# A minibinder against a Terrisporobacter acetyltransferase

The starting design is a helical minibinder of 93 residues, set against an acetyltransferase from Terrisporobacter. All structures and binding effects described here are computed, not measured.

Target sequence: MKNIVIIGAGGLAREVQHVIEKINHKNNQWNLIGFIDENLDNKGNLLNGDKIIGNFDDLAQNIINQELYYVCAIGNTKIKKRLVKQAKENNLKPATLVDPDIFISKSVSINEGSVIYGNTNLTTNIDIGKHVIINPGCTIGHDVVVEDYAIVLPGARVSGNVTIGECSTIGASSTVIQNLIVGKNSFVGAGAVVTKNIDESVTVVGCPARPIGFNKQM

Starting design: SEAYERFLLRFSSSSSAEQARVMGRIRDGLRRRAEAAGDPERERSADEFYDSFAISQAIFDEDGLDMPVDPYLDPALSVFGVTDEELERAARS

Computed backbone of the complex, before any changes:
């Protein structure tokens, strides 16, 4: 069995906990050590029976000479990048978690640190980058590329030959039609229907999706 | 800022009802700014942004999932210029 921590203590963290529980129910693979939360007011609290250890310093005090994996369950990409860097500095190894009930074709690649939730259809020739989260109920079409740190929220439909740019968020129940590029650091609002390429660092909403402003540069 | 990131992480753990109240107060403030500036397009954009959040929350609640609010707070700051102080004020009430 491999030791794992979840970085984060919010909704995404509890969803990752759920995926680990499902994996272990089918084939006991992961020993969940607990959650890392930078808000030390939560230290010692339980999330569905598993402990919030504290920050990375608290983790170091509890783990000695053991290989330790992690998944970063933070939605904000700037914060996530910082925490991933900190995990690397603490010699943690990124895990890749896939809901055991979904079929993954040999033509699909899923890179380190990424989580693929259940009830999601991945078709063929798909490349999922590092530290990507694909929430439940999504459809990811043929030849899609989801770049590093992107998050695809529940029920999104990403049509064939789409590129989802690095650090972008695809909103719940949104649709991106085929052959489009969603530029990096962009945000597609829930329920939006994207019918044209989306520039970098843009927030779009509506059907058809329209830009409402620019996101802050990193 | 570290203050913003600390607020965001704390706020992401609050209940969906509290999150909705805070986001609603942010929308209301943005509408008041837009009205004061005579900018109906900005008012429309604030409403559409809030509607996107509300739709997302309804989907997460219907599916029994825990919504990550943090992707929505960054656009509020970047697109609409909401300050850290305004975020805190919205959360206190």
């Amino acid at each position: 069995m491999k030791n794992i921590v979840i970085i984060g203590a919010g909704g995404l963290a509890r969803e990752v906990q759920h995926v680990i529980e499902k994996i272990n129910h089918k084939n006991n693979q992961w020993n969940l050590i607990g959650f890392i939360d930078e808000n030390l007011d939560n230290k010692g609290n339980l999330l569905n029976g598993d402990k919030i250890i504290g920050n990375f310093d608290d983790l170091a005090q509890n783990i000695i000479n053991q290989e330790l994996y992690y998944v970063c369950a933070i939605g904000n990409t700037k914060i996530k990048k910082r925490l991933v860097k900190q995990a690397k500095e603490n010699n943690l190894k990124p895990a890749t978690l896939v809901d055991p009930d979904i079929f993954i074709s040999k033509s699909v690649s899923i890179n380190e640190g990424s989580v693929i939730y259940g009830n999601t259809n991945l078709t063929t020739n798909i490349d999922i980058g590092k530290h990507v989260i694909i929430n439940p109920g999504c459809t990811i079409g043929h030849d899609v590329v989801v770049e590093d740190y992107a998050i695809v929220l529940p029920g999104a439909r990403v049509s064939g030959n789409v590129t989802i740019g690095e650090c972008s968020t695809i909103g719940a129940s949104s649709t991106v039609i085929q052959n489009l590029i969603v530029g990096k650091n962009s945000f597609v609002g829930a329920g939006a229907v994207v019918t044209k390429n989306i520039d970098e660092s843009v927030t779009v909403v509506g059907c058809p999706a329209r830009p409402i402003g620019f996101n802050k540069q990193m | 800022s570290e203050a913003y990131e600390r607020f965001l992480l704390r706020f992401s753990s609050s209940s969906s009802a509290e999150q909705a109240r805070v986001m609603g107060r942010i929308r209301d403030g943005l509408r008041r700014r837009a009205e004061a500036a005579g900018d109906p397009e900005r008012e429309r954009s604030a409403d559409e942004f809030y509607d996107s959040f509300a739709i997302s929350q309804a989907i997460f609640d219907e599916d029994g999932l825990d919504m990550p609010v943090d992707p929505y707070l960054d656009p509020a700051l970047s697109v609409f210029g909401v300050t850290d102080e305004e975020l805190e004020r919205a959360a206190r009430s």

The binder's first helix lies against target Glu38, Asn76, Ile79 and Arg82. Its third helix runs from target Arg210 and Ile212 past Ala190 to Pro154. A loop then crosses target Gly11 to Glu15, and the fourth helix meets target Gly75, Phe187 and Ile212 to Lys216. Each trial mutates the parent, the best design so far, and is compared with it.

## Trial 1: Leu65Val, Asp70Glu and Val79Tyr

Binder Leu65 touches target Glu15, Pro136 and Pro154, Asp70 hydrogen-bonds to the backbone of target Gly75 and Asn76, and Val79 rests on target Ile212 and Gly213. Together the mutations are expected to reduce affinity. The variant cannot be placed reliably, so the cause remains open.

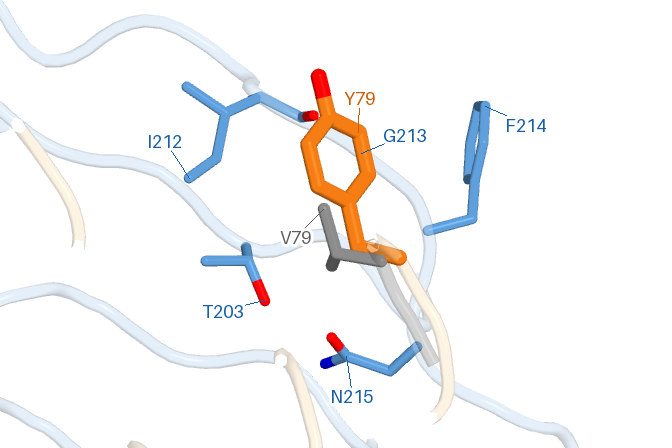
Val79Tyr near target Ile212 and Gly213, overlaid on the parent's pose, with the old side chain gray, the new one orange and target residues blue. Each close-up shows one of several predicted models, with close polar atoms joined by dashes; some don't hold up in repeat predictions, and the text doesn't count them.

## Trial 2: Leu65Met

The same binder leucine, lying against target Glu15, Pro136 and Pro154, now changes alone. Predicted affinity is essentially unchanged, and the starting design remains the parent. Methionine keeps the first two contacts, probably because it is similarly sized and nonpolar.

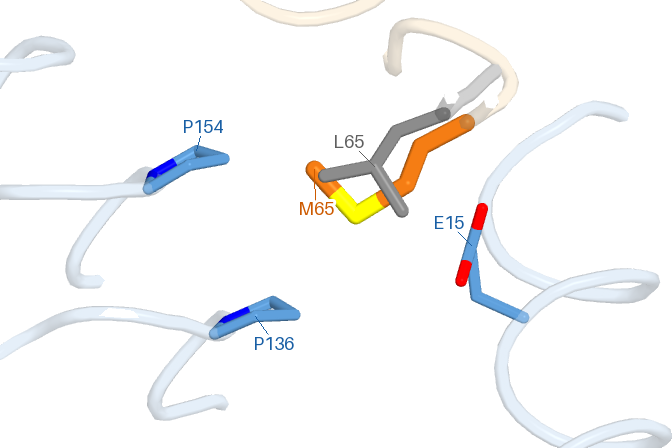
Leu65Met with target Glu15, Pro136 and Pro154.

## Trial 3: Leu65Met, Met67Asp and Pro68Ala

Leu65Met returns with two neighbors in the binder loop. Met67 has no lasting target contact, while Pro68 touches target Leu12 and Leu153. The result is a predicted gain, and this variant becomes the parent.

Asp67 settles against target Gly10, Gly11 and Leu12, hydrogen-bonding to the backbone of the last two. Met65 meets target Gly11 and Glu15, and Ala68 makes no steady contact. Glycine-rich loops often expose backbone NH groups that suit a carboxylate. That is a plausible explanation, although Met67Asp is not separated from its companions.

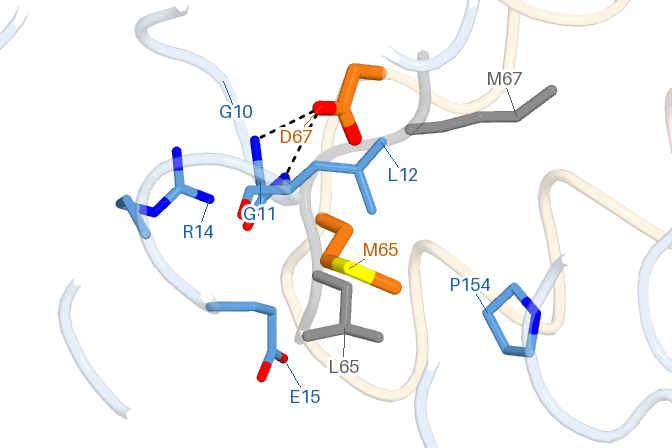
Leu65Met and Met67Asp by target Gly10, Gly11, Leu12 and Glu15, with the old binder overlaid on the new pose.

## Trial 4: Glu48Asp

Binder Glu48, in the third helix, lies against target Val205 and forms a salt bridge with Arg210. Shortening it is predicted to weaken binding. Aspartate keeps the bridge but loses Val205. Charge alone seems insufficient: glutamate's reach, or its greater helix propensity, may also matter.

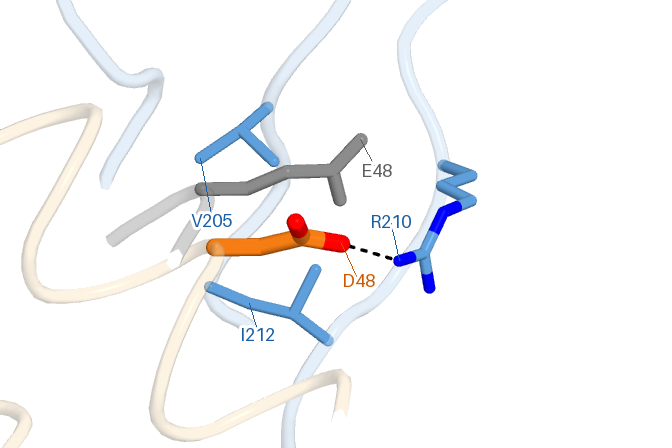
Glu48Asp with target Val205, Arg210 and Ile212.

## Trial 5: Asp66Trp

In the binder loop, Asp66 pairs with target Arg14 and hydrogen-bonds to the backbone of Gly11. With tryptophan there, predicted affinity falls. The indole lies against target Glu15 and Pro154 instead, which apparently does not repay the loss of both polar interactions.

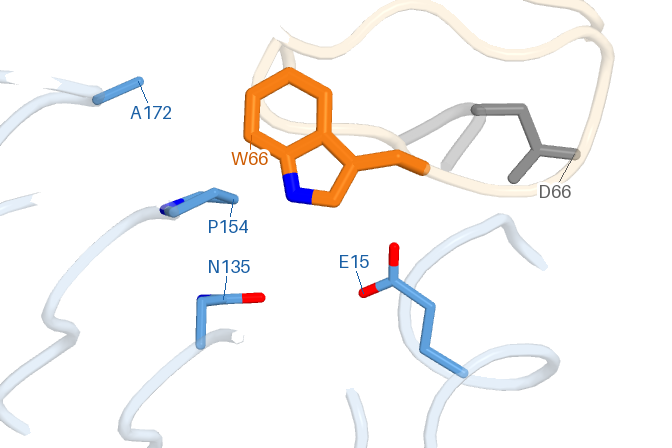
Asp66Trp near target Glu15 and Pro154, with the old binder overlaid on the new pose.

## Trial 6: Ser45Leu, Ile59Tyr and Asp74Lys

In the parent, binder Ser45 touches target Ile212, Ile59 touches target Ala172, and Asp74 lies against target Lys78. The combination brings a large predicted loss and no dependable pose. Crowding by the larger residues or repulsion between the lysines could contribute.

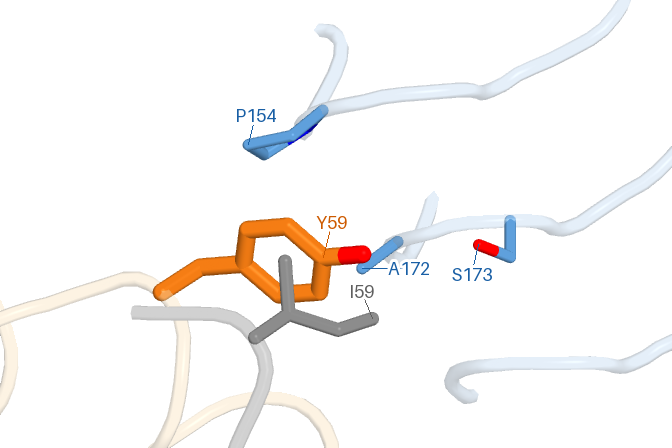
Ile59Tyr with target Pro154, Ala172 and Ser173.

## Trial 7: Met65Tyr and Leu73Lys

Binder Met65 contacts target Gly11 and Glu15, while Leu73, in the fourth helix, only grazes target Asn76. The pair is expected to reduce affinity sharply. Tyr65 reaches target Glu15, Pro136 and Pro154, and Lys73 finds no steady partner. Binder Asp70, Pro71 and Asp74 each lose a contact, suggesting that one or both mutations unsettle the fourth helix.

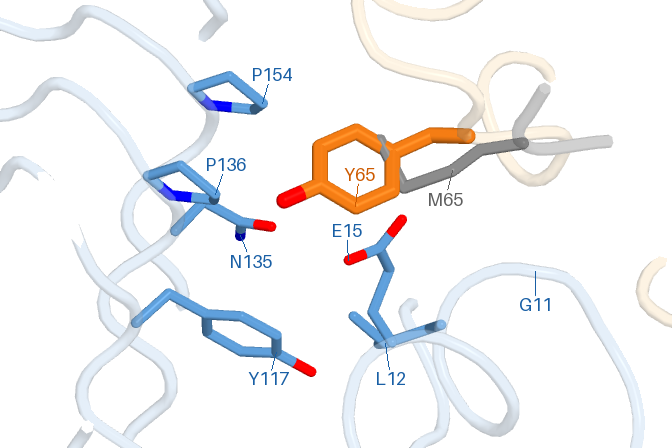
Met65Tyr with target Gly11, Glu15, Pro136 and Pro154.

## Trial 8: Ile59Val and Ser78Asp

Binder Ile59 rests on target Ala172, and binder Ser78 touches target Asn215 and hydrogen-bonds to the backbone of Lys216. These mutations are predicted to strengthen binding, and both pass into the new parent.

Val59 now contacts target Pro154 as well as Ala172. Binder Asp78 keeps the serine's interactions and adds a salt bridge to target Lys78. A snugger fit and an acid placed near two lysines are both credible reasons, and the trial cannot distinguish them.

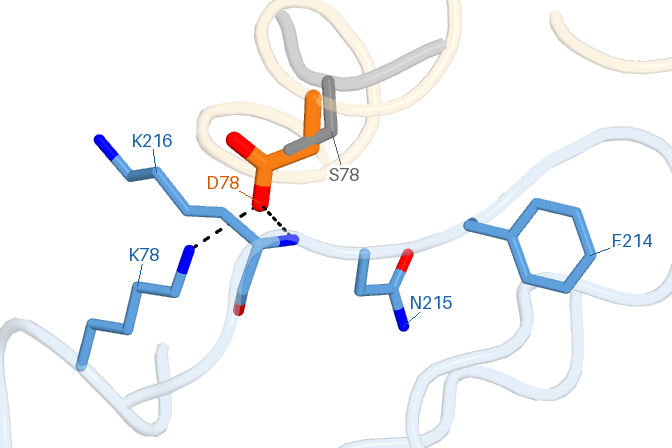
Binder Ser78Asp with target Lys78, Asn215 and Lys216.

## Trial 9: Leu9Ala and Glu48Ala

Binder Leu9, in the first helix, leans on target Glu38, while Glu48 engages target Val205 and Arg210. Predicted affinity falls steeply when both become alanine. Ala9 loses steady contact and Ala48 scarcely reaches Val205. Target Arg210 loses its salt bridges to both Glu48 and binder Glu41, so two separate parts of the interface probably suffer.

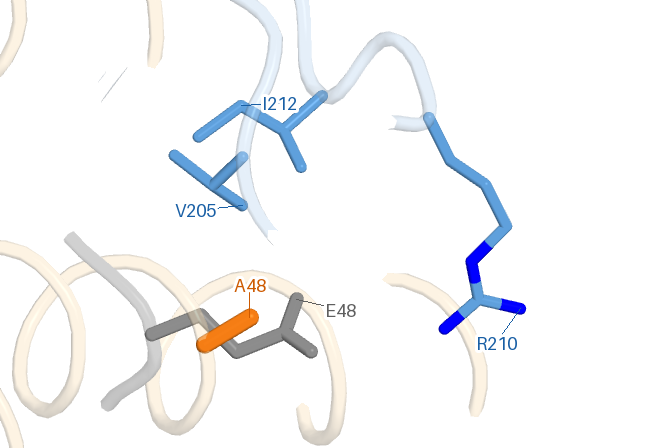
Glu48Ala with target Val205, Arg210 and Ile212.

## Trial 10: Leu9Glu, Ser45Ala and Ile55Lys

Binder Leu9 touches target Glu38, Ser45 hydrogen-bonds to target Arg210 and touches Ile212, and Ile55 covers target Ala190. A large predicted loss follows. Glu9 only brushes target Glu38 and Asn39, Ala45 keeps Ile212 but gives up the hydrogen bond, and Lys55 stays on Ala190. An acid beside an acid, a missing hydroxyl and a charge on a nonpolar patch may each carry a cost.

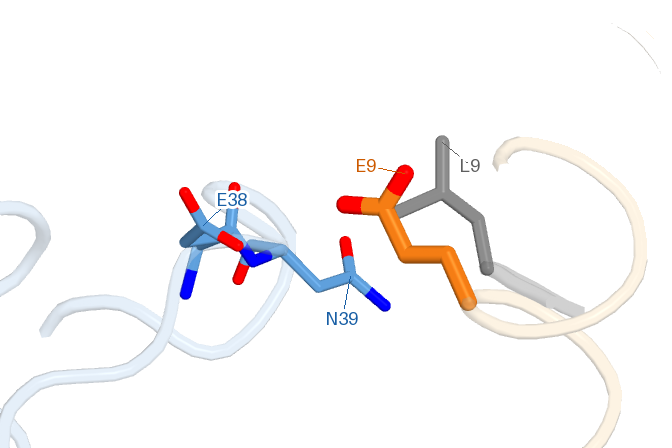
Leu9Glu with target Glu38 and Asn39.

## Trial 11: Glu48Ala and Ile55Lys

This pairing replaces binder Glu48, the partner of target Val205 and Arg210, and Ile55, which sits on target Ala190. It is expected to reduce affinity. Lys55 retains its contact, but both salt bridges to Arg210 again disappear, a likely contributor. The drop is smaller than in the previous two trials, hinting that binder Leu9, intact here, matters.

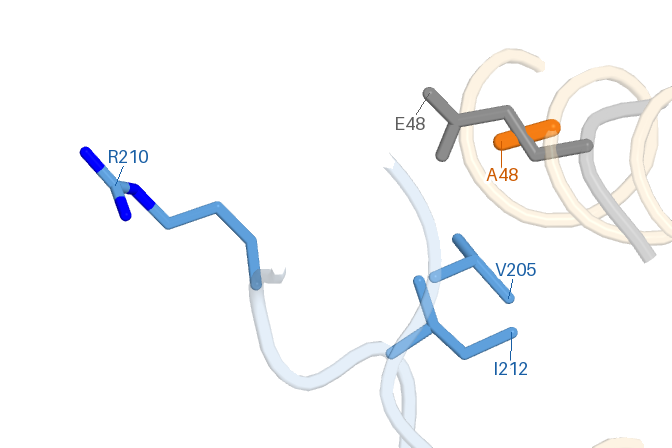
Glu48Ala beside target Val205, Arg210 and Ile212.

## Trial 12: Arg44Tyr and Val79Tyr

Binder Arg44 lies against the like-charged target Arg210, and Val79 contacts target Thr203, Ile212 and Gly213. The two tyrosines are predicted to weaken binding greatly, and the pose becomes uncertain. Both variants containing Tyr79 lack a reliable pose, so the ring may be too bulky there, though it is never tested alone.

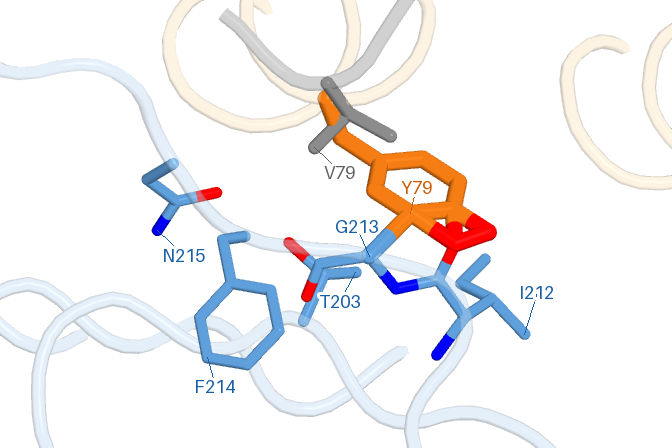
Val79Tyr near target Thr203, Ile212 and Gly213, overlaid on the parent's pose.

## Trial 13: Ala3Arg

Binder Ala3, early in the first helix, has no lasting contact with the target. Predicted affinity stays about level, and the parent is retained. Arginine finds no partner either, as fits a position outside the interface.

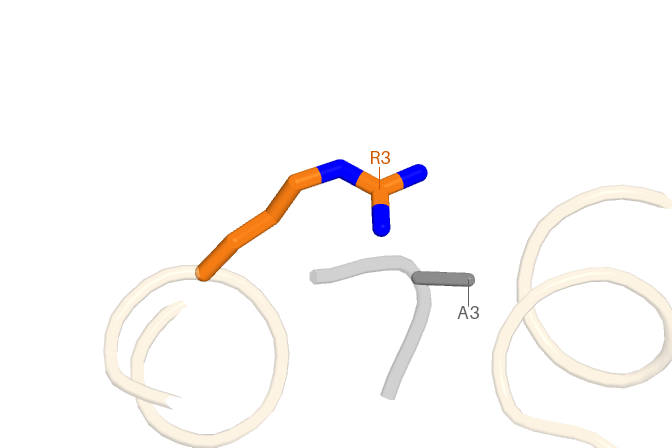
Ala3Arg, with the old binder overlaid on the new pose and no target residue near enough to draw.

## Trial 14: Leu77Gln

Binder Leu77, in the fourth helix, also lacks a steady target contact. Glutamine is expected to enhance affinity, and the variant becomes the parent.

Gln77 makes no steady contact itself. Elsewhere, binder Glu5 and Leu8 regain target Ile79 and Asn76 respectively, while a few contacts lapse, including that of binder Glu48 with target Val205. These shifts do not clearly explain the gain, which may arise indirectly through the binder's fold.

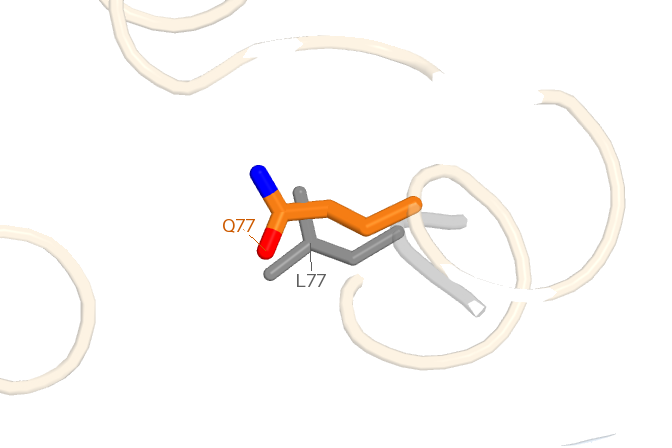
Leu77Gln, with no target residue near enough to draw.

## Trial 15: Ser45Tyr, Asp67Arg and Phe80Val

Binder Ser45 contacts target Arg210 and Ile212, Asp67 hydrogen-bonds to the backbone of target Gly11 and Leu12, and Phe80 rests on target Ile212. The predicted loss is large, with no trustworthy pose. Arginine cannot accept hydrogen bonds as aspartate does, but altered packing around Ile212 could equally be responsible.

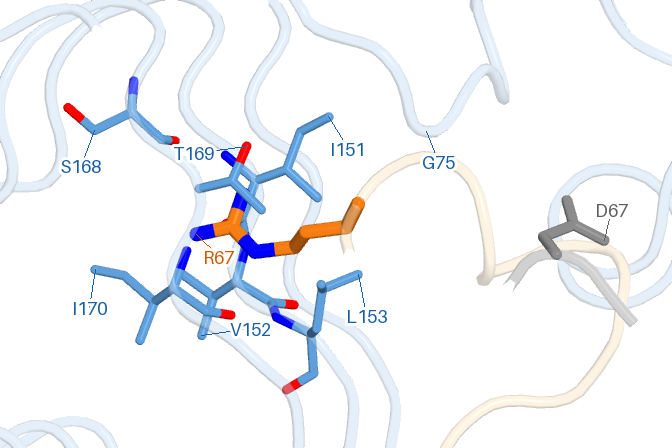
Asp67Arg near target Gly75, Leu153 and Thr169, overlaid on the parent's pose.

## The final design

The best design comes from trial 14 and carries Ile59Val, Leu65Met, Met67Asp, Pro68Ala, Leu77Gln and Ser78Asp. Its interface is modelled with confidence, and its predicted affinity is far above that of the start.

Final design: SEAYERFLLRFSSSSSAEQARVMGRIRDGLRRRAEAAGDPERERSADEFYDSFAISQAVFDEDGMDDAVDPYLDPAQDVFGVTDEELERAARS

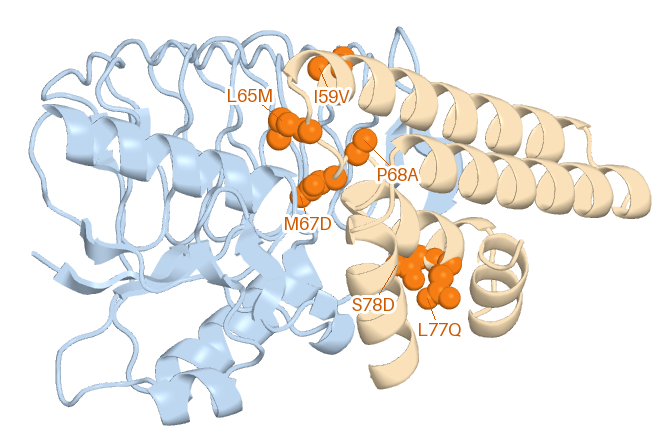
The final complex, with the target pale blue, the binder pale orange and the mutated side chains as orange spheres.

## What the target wants

The predictions favor acids at several binder positions: Asp66 against target Arg14, Asp67 against the Gly11 and Leu12 backbone, Glu48 against Arg210, and Asp78 near the target's lysines. The evidence is most direct for Asp66 and Glu48, which were mutated singly.

Trials with several mutations also point toward a small hydrogen-bonding residue at binder position 45 and aliphatic side chains at 9, 55, 59 and 79, facing target Glu38, Ala190, Ala172 and Ile212 respectively. Binder position 65 accepts leucine or methionine, and glutamine is preferred to leucine at 77. The predictions argue against shortening Glu48 or trading the loop's acids for bulk and, less certainly, against tyrosines at close contacts or new charges in place of nonpolar packing.